Target: stress responsive alpha-beta barrel domain protein from Sebaldella (possibly one domain of the full sequence).

Target sequence: MIVHIVFFKLKNYPVGIKELKENIAALKDKIKEIREFQVGEDFSREDRSYDLALYSAFDTKEDLESYAINKDHLEVINNYVKVYCDHTKVVDFEK

Starting nanobody: EVQLVESGGGLVQPGGSLRLSCVGSGRTISSNAMGWYRQAPGQEPEFLARIFTSGNTDYADSVKGRFTISRDLAKSTVYLQMDYLKPEDTAVYYCNAVTRDWMGPAWGQGTQVTVSS

In silico complex, binder last:
């Protein structure tokens, strides 16, 4: 099982965070490769905090790669992530 | 960051062959699914071929049997071998790396392929 964790940092918190959270979360029902998918907003709001986190899981590395090229995934990137986010950080691991 | 440079384009006669190269920075080729696309003037980009990090490949029906994607990890290069070229294959050809950072695919600048007598 492949775990894919992403932290998102907004350009201007909290602008766009509701739209980001909702549209990222909606991918769970649109992309068949997704096995686990949880999106959460950071509540600590410390200087070192990111703003939004994604926990996702897939059966194989190839499923993760297919998810990354999925049209619905790319649409969320283009319409929401690129609009509202400054940068991301990623960790991928096997469980 | 991720840098991709295509080369190998040019003028070729119908029925001819051409091999495109895409050199990637760092671990781009080994760490990401890599794809080839083309775009003719006034048209949407067309997917041609993909090679996954496993080495498995996928092709658009329009080029299956004529185009072959491959890679050389030691040279940090992805190739597109194009055979039996036709005038309708005339386009700018792009490689991309599908990153998983939610910031979108990385693209090269493109290389022109012209198939004409």
């Amino acid at each position: 099982m492949i775990v894919h964790i992403v932290f998102f940092k907004l350009k201007n918190y909290p602008v766009g965070i509701k739209e980001l959270k909702e549209n990222i979360a909606a991918l769970k029902d649109k992309i068949k490769e997704i096995r686990e998918f949880q999106v959460g907003e950071d509540f600590s709001r410390e200087d070192r905090s990111y703003d939004l986190a994604l926990y996702s899981a897939f059966d194989t590395k190839e499923d993760l790669e297919s998810y990354a090229i999925n049209k619905d995934h790319l649409e969320v990137i283009n319409n929401y992530v690129k609009v509202y986010c400054d940068h991301t950080k990623v960790v991928d691991f096997e469980k | 960051e991720v840098q991709l440079v295509e080369s190998g384009g040019g003028l070729v006669q119908p029925g001819g062959s051409l091999r495109l190269s895409c050199v990637g920075s760092g671990r781009t080729i080994s760490s990401n699914a890599m794809g080839w696309y083309r775009q003719a003037p006034g048209q949407e980009p067309e997917f041609l071929a993909r090679i996954f990090t496993s080495g498995n490949t996928d092709y658009a029906d329009s080029v299956k049997g004529r185009f072959t994607i491959s890679r050389d990890l030691a040279k940090s290069t992805v190739y597109l071998q194009m055979d039996y070229l036709k005038p309708e294959d005339t386009a700018v050809y792009y490689c991309n790396a599908v990153t998983r950072d939610w910031m979108g695919p990385a693209w090269g600048q493109g290389t022109q392929v012209t198939v004409s007598s």

Nothing below was measured: the structures are computed, and every effect is read from how a structure prediction model rates the interface.

### Design 1: position 104

The replacement is G to L at position 104, in CDR3. The glycine makes only light contact with the target's I77 and K82.

Swap in the leucine and the prediction is a weaker binder, so G104 stays. The new side chain finds no steady contact on the target. Elsewhere, R100 loses its backbone hydrogen bond to the target's H4, and the binder's E44 ends up near the target's E75. Those two like charges may be part of the cost.

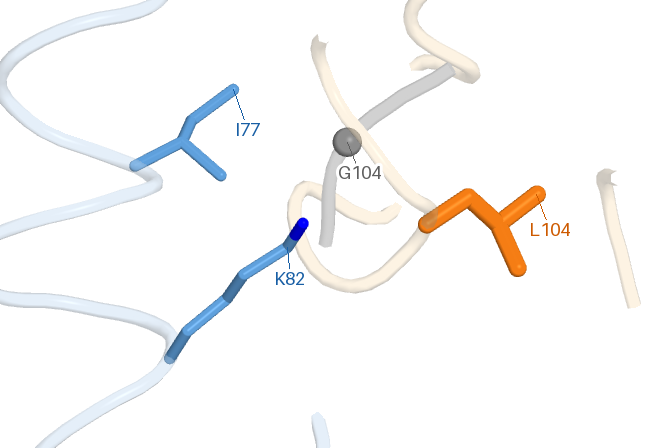
Close-up of G to L at position 104, with the old side chain in gray, the new one in orange and the target's I77 and K82 in blue. Each close-up shows one of several predicted models, with close polar atoms joined by dashes; a bond that most other predictions lack is treated as absent in the text.

### Design 2: position 99

Next is T to L at position 99, also in CDR3. The threonine just grazes the target's A68.

What is modeled here is a small polar side chain becoming a greasy one, and it appears to enhance predicted binding to the target. L99 is carried forward. The contacts don't really say why: the leucine has no steady partner on the target, and the one gain is M103 packing against the target's H87.

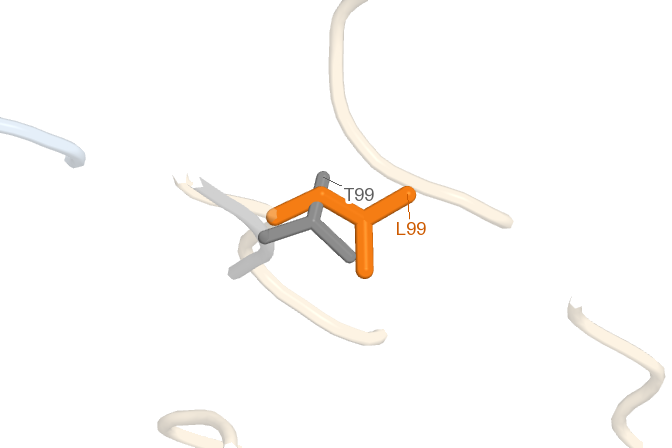
Close-up of T to L at position 99, where no target residue is close enough to be drawn.

### Design 3: positions 100 and 105

Two CDR3 replacements come together: R to F at position 100 and P to L at position 105. R100 forms a salt bridge with the target's D92, packs against L64 and gives a backbone hydrogen bond to H4. P105 lightly touches L74.

The double variant probably binds far less strongly, and neither change is kept. F100 holds on to the H4 bond and L64 and adds contact with E65 and A68, but the salt bridge is gone. L105 makes only light contact with I69. With two edits at once, and contacts gained as well as lost, the cause stays open.

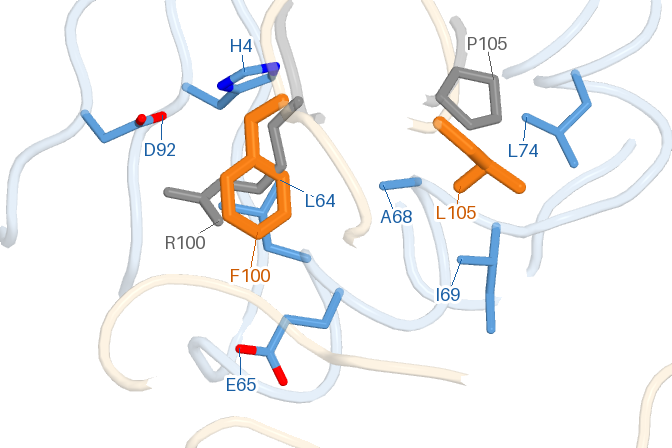
Close-up of R to F at position 100 and P to L at position 105, with the target's H4, L64, E65, A68, I69, L74 and D92.

### Design 4: positions 56 and 104

This pair is N to Y at position 56, in CDR2, and G to R at position 104. N56 hydrogen-bonds to the target's E62, while G104 still sits lightly against I77 and K82.

This variant is predicted to show much weaker binding than the best design so far, so both positions revert. The model doesn't settle on a placement, which leaves no contacts to compare. One plausible problem is charge: an arginine at 104 would sit near the target's K82, which is also positive.

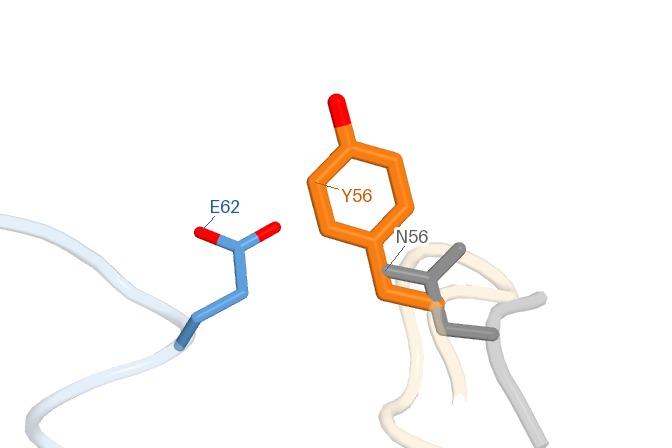
Close-up of N to Y at position 56, with the target's E62.

### Design 5: positions 58 and 100

Here D becomes K at position 58, in CDR2, and R becomes T at position 100. D58 has no steady contact with the target. R100 has the salt bridge to D92, the packing on L64 and the backbone bond to H4.

Swap in both and the binder is predicted to end up much stronger. K58 and T100 are carried forward together. T100 keeps the H4 bond and L64 but gives up the salt bridge, so that bridge looks dispensable. K58 still touches nothing steadily, though trading a negative charge for a positive one may suit a CDR2 that faces the target's E62 and E65. Which of the two replacements matters more is unknown. Nearby, A33 now packs on E65 and F52 on E62.

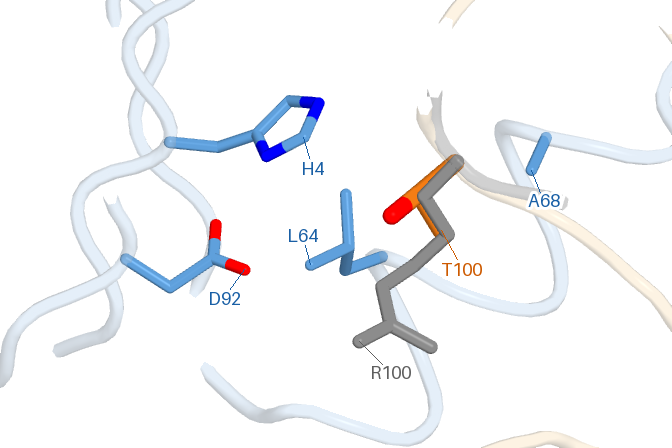
Close-up of R to T at position 100, with the target's H4, L64, A68 and D92.

### Design 6: positions 53 and 102

The replacements are T to H at position 53, in CDR2, and W to L at position 102, in CDR3. T53 packs on the target's K61 and E65 and hydrogen-bonds to E65 through both backbone and side chain. W102 is buried among V6, F8, I24, L27, L54, H73, V76, I77 and V81.

What is modeled in this case appears to impair predicted binding badly, and neither edit is kept. No reliable pose comes out, so the contacts can't be compared. A likely factor is size: leucine is much smaller than tryptophan and would fill less of that greasy pocket.

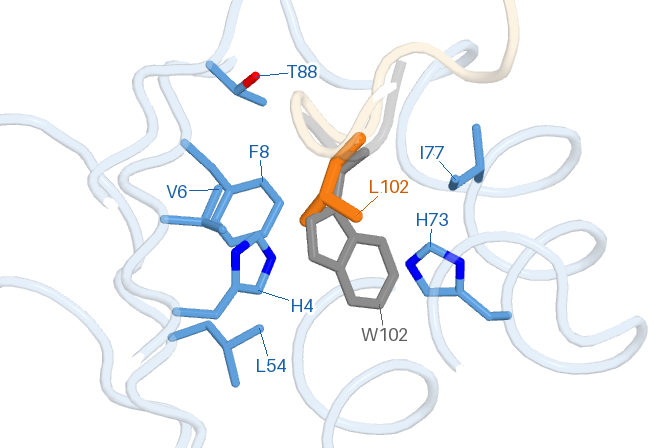
Close-up of W to L at position 102, with the target's H4, V6, F8, L54, H73, I77 and T88.

### Design 7: positions 52, 54 and 101

Three edits: F to K at position 52 and S to H at position 54, both in CDR2, plus D to N at position 101 in CDR3. F52 packs on the target's E62 and E65, S54 hydrogen-bonds to E62, and D101 gives a backbone hydrogen bond to T88.

The triple variant probably binds far less strongly, and all three positions go back. K52 does gain a salt bridge with E62, but no longer packs on E65. H54 only skims E65, and N56 loses its bond to E62. N101 keeps the backbone bond to T88. The new charge pair apparently doesn't make up for the contacts lost around it.

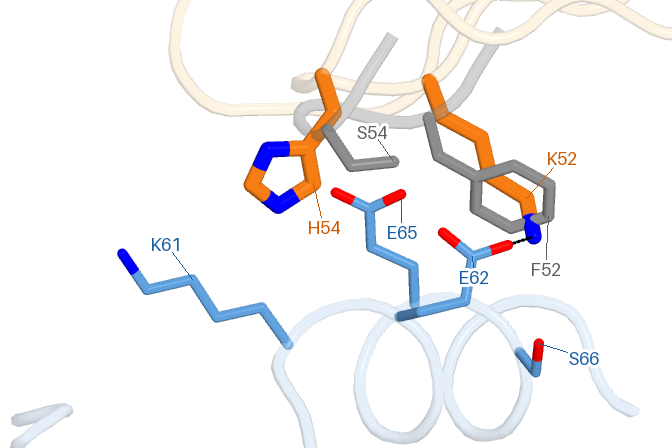
Close-up of F to K at position 52 and S to H at position 54, with the target's K61, E62, E65 and S66.

### Design 8: positions 52 and 103

Now F becomes E at position 52 and M becomes I at position 103, in CDR3. F52 lies against E62 and E65, and M103 packs on the target's T88.

The prediction for this one is far weaker binding than in the best design so far, which remains unchanged. The predicted pose can't be trusted in detail. Still, a glutamate facing E62 and E65 puts negative charge against negative charge, a likely source of trouble.

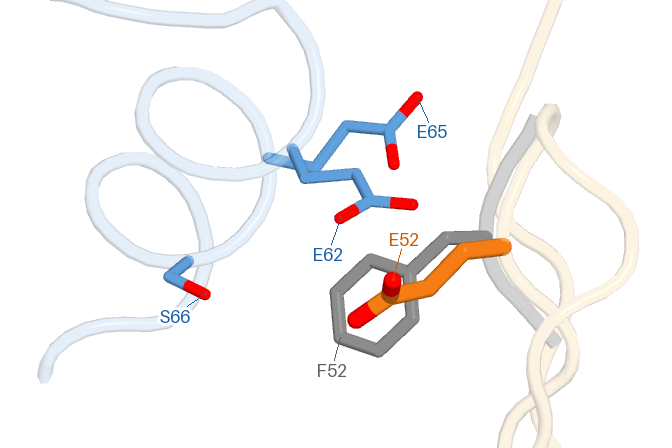
Close-up of F to E at position 52, with the target's E62, E65 and S66.

### Design 9: positions 52, 54 and 104

The set is F to H at position 52, S to T at position 54 and G to S at position 104. The old residues pack on E62 and E65, hydrogen-bond to E62, and lightly touch I77 and K82, respectively.

Swap these in and the prediction is a much weaker binder, so none is adopted. On paper the interface looks intact: H52 keeps both glutamates and adds a hydrogen bond to E65, T54 keeps the bond to E62, and S104 still brushes K82. The contacts don't explain the drop.

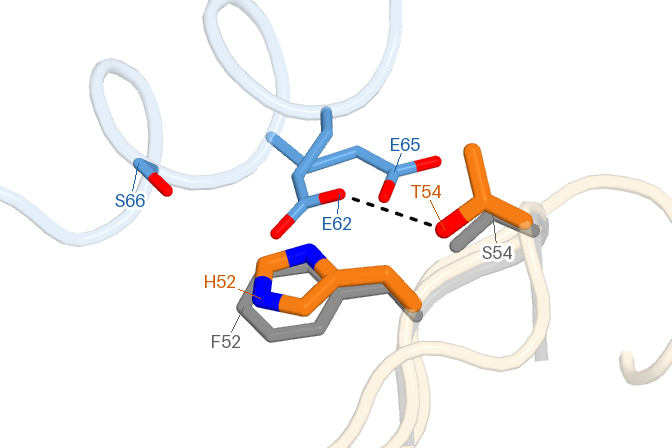
Close-up of F to H at position 52 and S to T at position 54, with the target's E62, E65 and S66.

### Design 10: positions 52 and 102

The replacements are F to Y at position 52 and W to L at position 102. F52 covers E62 and E65, and W102 fills the hydrophobic pocket.

What is modeled here appears to impair predicted binding severely, and both residues revert. Y52 keeps the same two neighbors, but L102 has no steady contact with the target at all, and T100 loses its backbone bond to H4. M103 picks up a backbone hydrogen bond to K82. The emptied pocket is the likeliest reason.

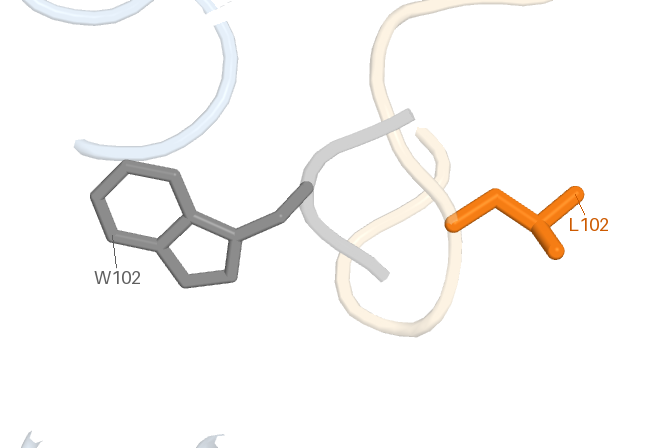
Close-up of W to L at position 102, with the old binder laid onto the new pose and no target residue close enough to be drawn.

### Design 11: positions 52 and 101

This time it is F to L at position 52 and D to A at position 101. F52 packs on E62 and E65, and D101 offers its backbone to T88.

The double variant probably binds much less strongly, so neither change is carried forward. There is no dependable pose to read contacts from. Leucine lacks the phenylalanine's flat aromatic ring, which may matter, but the pair can't be untangled.

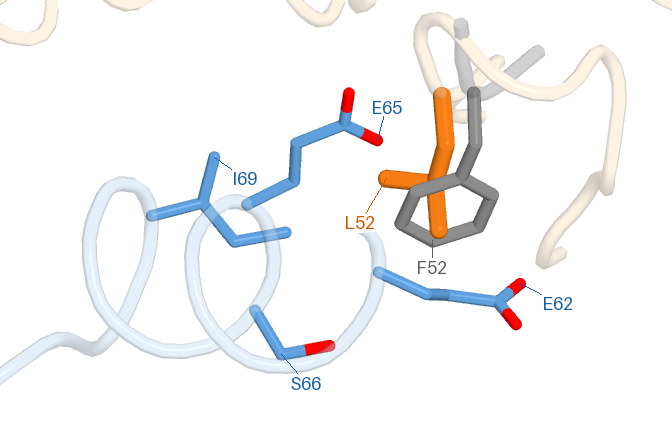
Close-up of F to L at position 52, with the target's E62, E65, S66 and I69.

### Design 12: positions 54, 101 and 104

Three replacements again: S to T at position 54, D to N at position 101 and G to L at position 104. S54 hydrogen-bonds to E62, D101 makes its backbone bond to T88, and G104 has only light contact with I77 and K82.

This variant is predicted to show stronger binding than the best design so far, and all three edits are kept. T54 holds the E62 bond and also packs on K61 and E62. N101 keeps the backbone bond. L104, which found no steady contact in the starting design, now packs on L74, I77 and K82, and P105 settles on I69 and L74. Extra greasy contact probably helps, though the three edits share the credit.

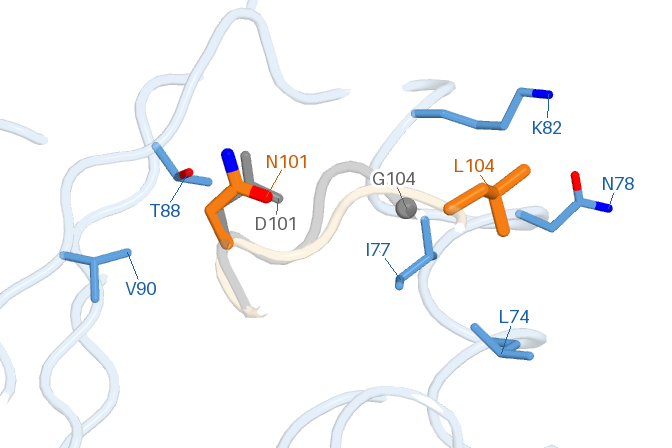
Close-up of G to L at position 104 and D to N at position 101, with the target's L74, I77, N78, K82, T88 and V90.

### Design 13: positions 99 and 103

The edits are L to I at position 99 and M to I at position 103. L99 lightly touches A68, and M103 lightly touches I77.

Swap in both isoleucines and the binder is predicted to end up weaker, so L99 and M103 stay. Each isoleucine makes the same light contact as before, and R50 even gains packing on I69. Nothing in the contacts accounts for the loss.

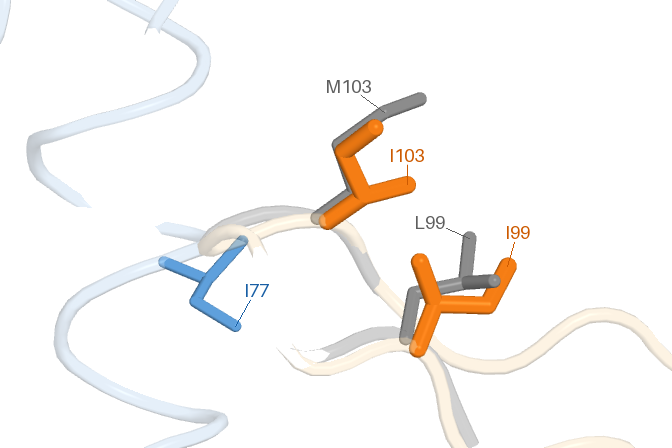
Close-up of L to I at position 99 and M to I at position 103, with the target's I77.

### Design 14: positions 101, 104 and 105

Here N becomes D at position 101, L becomes F at position 104 and P becomes V at position 105. N101 bonds to T88 through its backbone, L104 packs on L74, I77 and K82, and P105 on I69 and L74.

What is modeled appears to impair predicted binding heavily, and all three are dropped. The pose is too uncertain to compare contacts. Phenylalanine is bulkier than leucine and may not fit the same spot, but that is only one of three changes.

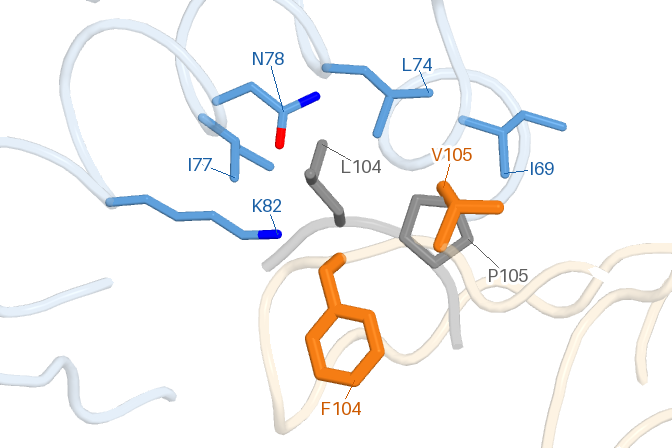
Close-up of L to F at position 104 and P to V at position 105, with the target's I69, L74, I77, N78 and K82.

### Design 15: positions 53, 54 and 102

The trio is T to S at position 53, T to S at position 54 and W to L at position 102. T53 packs on E65 and bonds to it twice, T54 packs on K61 and E62 and bonds to E62, and W102 sits in its pocket.

The triple variant probably binds far less strongly, and it is set aside. S53 keeps both hydrogen bonds but not the packing, S54 only grazes E62, and L102 again has no steady contact. N101 also loses its bond to T88. The smaller side chains likely leave too much uncovered.

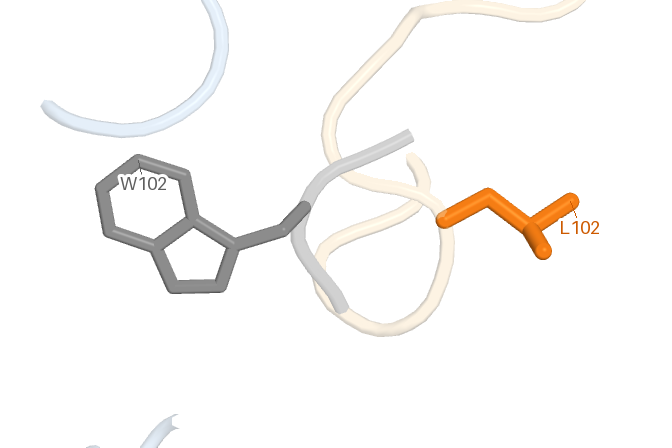
Close-up of W to L at position 102, with the old binder laid onto the new pose and no target residue close enough to be drawn.

### Design 16: positions 53, 54 and 100

Now T becomes Y at both 53 and 54, and T becomes N at position 100. The first two threonines have the contacts just described, while T100 packs on A68 and gives its backbone to H4.

This variant is expected to show much weaker predicted binding than the best design so far, which stands. No placement is reliable here. Two large tyrosines replacing snug threonines could well crowd the interface, but the asparagine can't be ruled out.

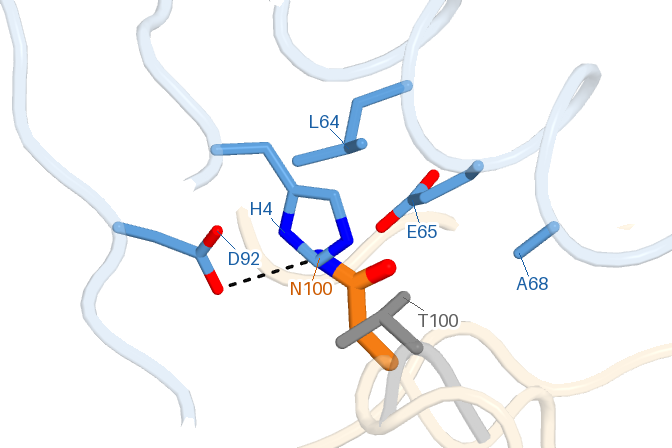
Close-up of T to N at position 100, with the target's H4, L64, E65, A68 and D92.

### Design 17: position 104

A single replacement, L to G at position 104, removes the side chain that packs on L74, I77 and K82.

Swap it in and the prediction is a much weaker binder, so L104 stays. G104 barely reaches I77, T54 loses K61, and P105 loses I69. R50, T100 and M103 gain contacts with I69, L64 and T88, without making up the difference. With nothing else changed, the leucine itself looks valuable in this background, probably for its hydrophobic contact.

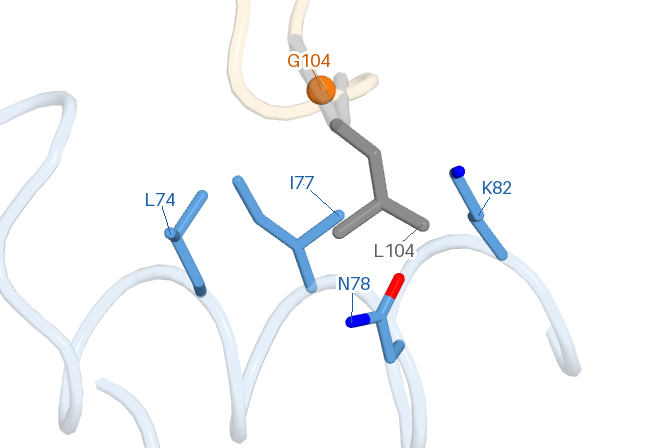
Close-up of L to G at position 104, with the target's L74, I77, N78 and K82.

### Design 18: position 53

Another single replacement: T to N at position 53, where the threonine packs on E65 and hydrogen-bonds to it through both backbone and side chain.

What is modeled appears to impair predicted binding strongly, and T53 is retained. N53 keeps only the backbone bond. A33, N56 and V98 add contacts with E62 or E65, while T54 loses K61 and P105 loses I69. Asparagine is polar too, so the likely loss is threonine's particular fit against E65.

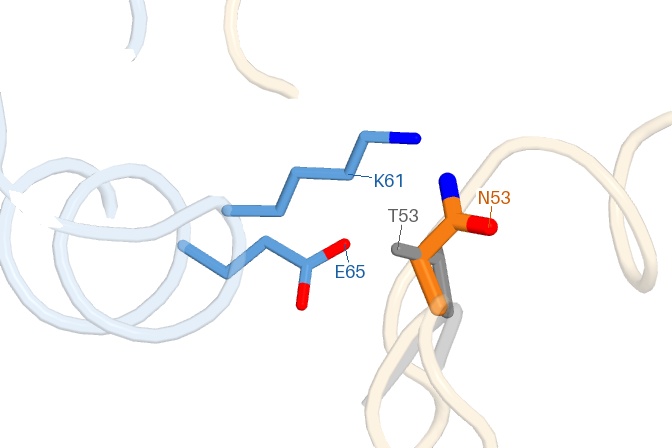
Close-up of T to N at position 53, with the target's K61 and E65.

### Where this ends up

The overall best is the design with L99, K58, T100, T54, N101 and L104, predicted to bind far more strongly than the starting nanobody.

Final sequence: EVQLVESGGGLVQPGGSLRLSCVGSGRTISSNAMGWYRQAPGQEPEFLARIFTTGNTKYADSVKGRFTISRDLAKSTVYLQMDYLKPEDTAVYYCNAVLTNWMLPAWGQGTQVTVSS

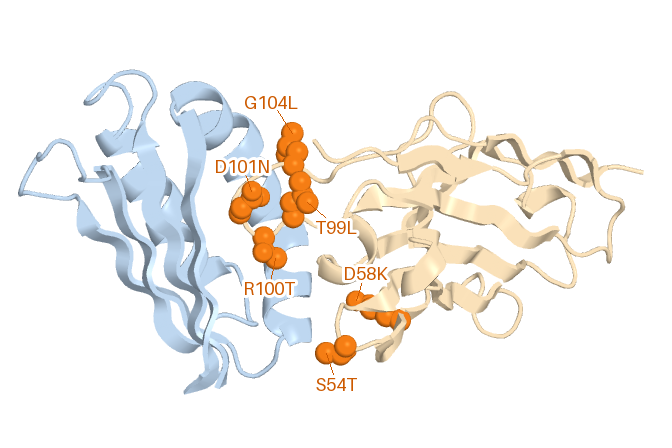
The whole final complex, with the target in pale blue, the binder in pale orange and the side chains that differ from the start as orange spheres.

### What this target wants from a binder

The predictions favor a large aromatic at position 102, buried in the target's pocket of V6, F8, I24, L27, L54, H73, V76 and V81. Leucine there fared badly each time, though always alongside other edits.

Position 104 favors leucine over L74 and I77, but only in the right background: the same leucine looked harmful in the starting design. Glycine is the one clean comparison in the final background, and it looks much worse. Serine, arginine and phenylalanine also lost, in mixed company.

In CDR2, the binder faces the target's E62 and E65. Threonine at 53 is favored, with asparagine the clearest warning. Threonine at 54 looks good as part of a winning set, and phenylalanine at 52 outlasted every substitute, none of them tested alone. Avoid placing negative charge here. A positive charge isn't a sure fix either: K58 came in with a winning pair, while K52 was in a losing trio.

At 100, a small threonine is favored over phenylalanine or asparagine, and the salt bridge to D92 seems unnecessary. At 101, the backbone bond to T88 forms with either aspartate or asparagine, so the side chain may matter less. Leucine at 99 is favored for reasons the contacts don't show. Keep proline at 105 and methionine at 103 unless single replacements suggest otherwise.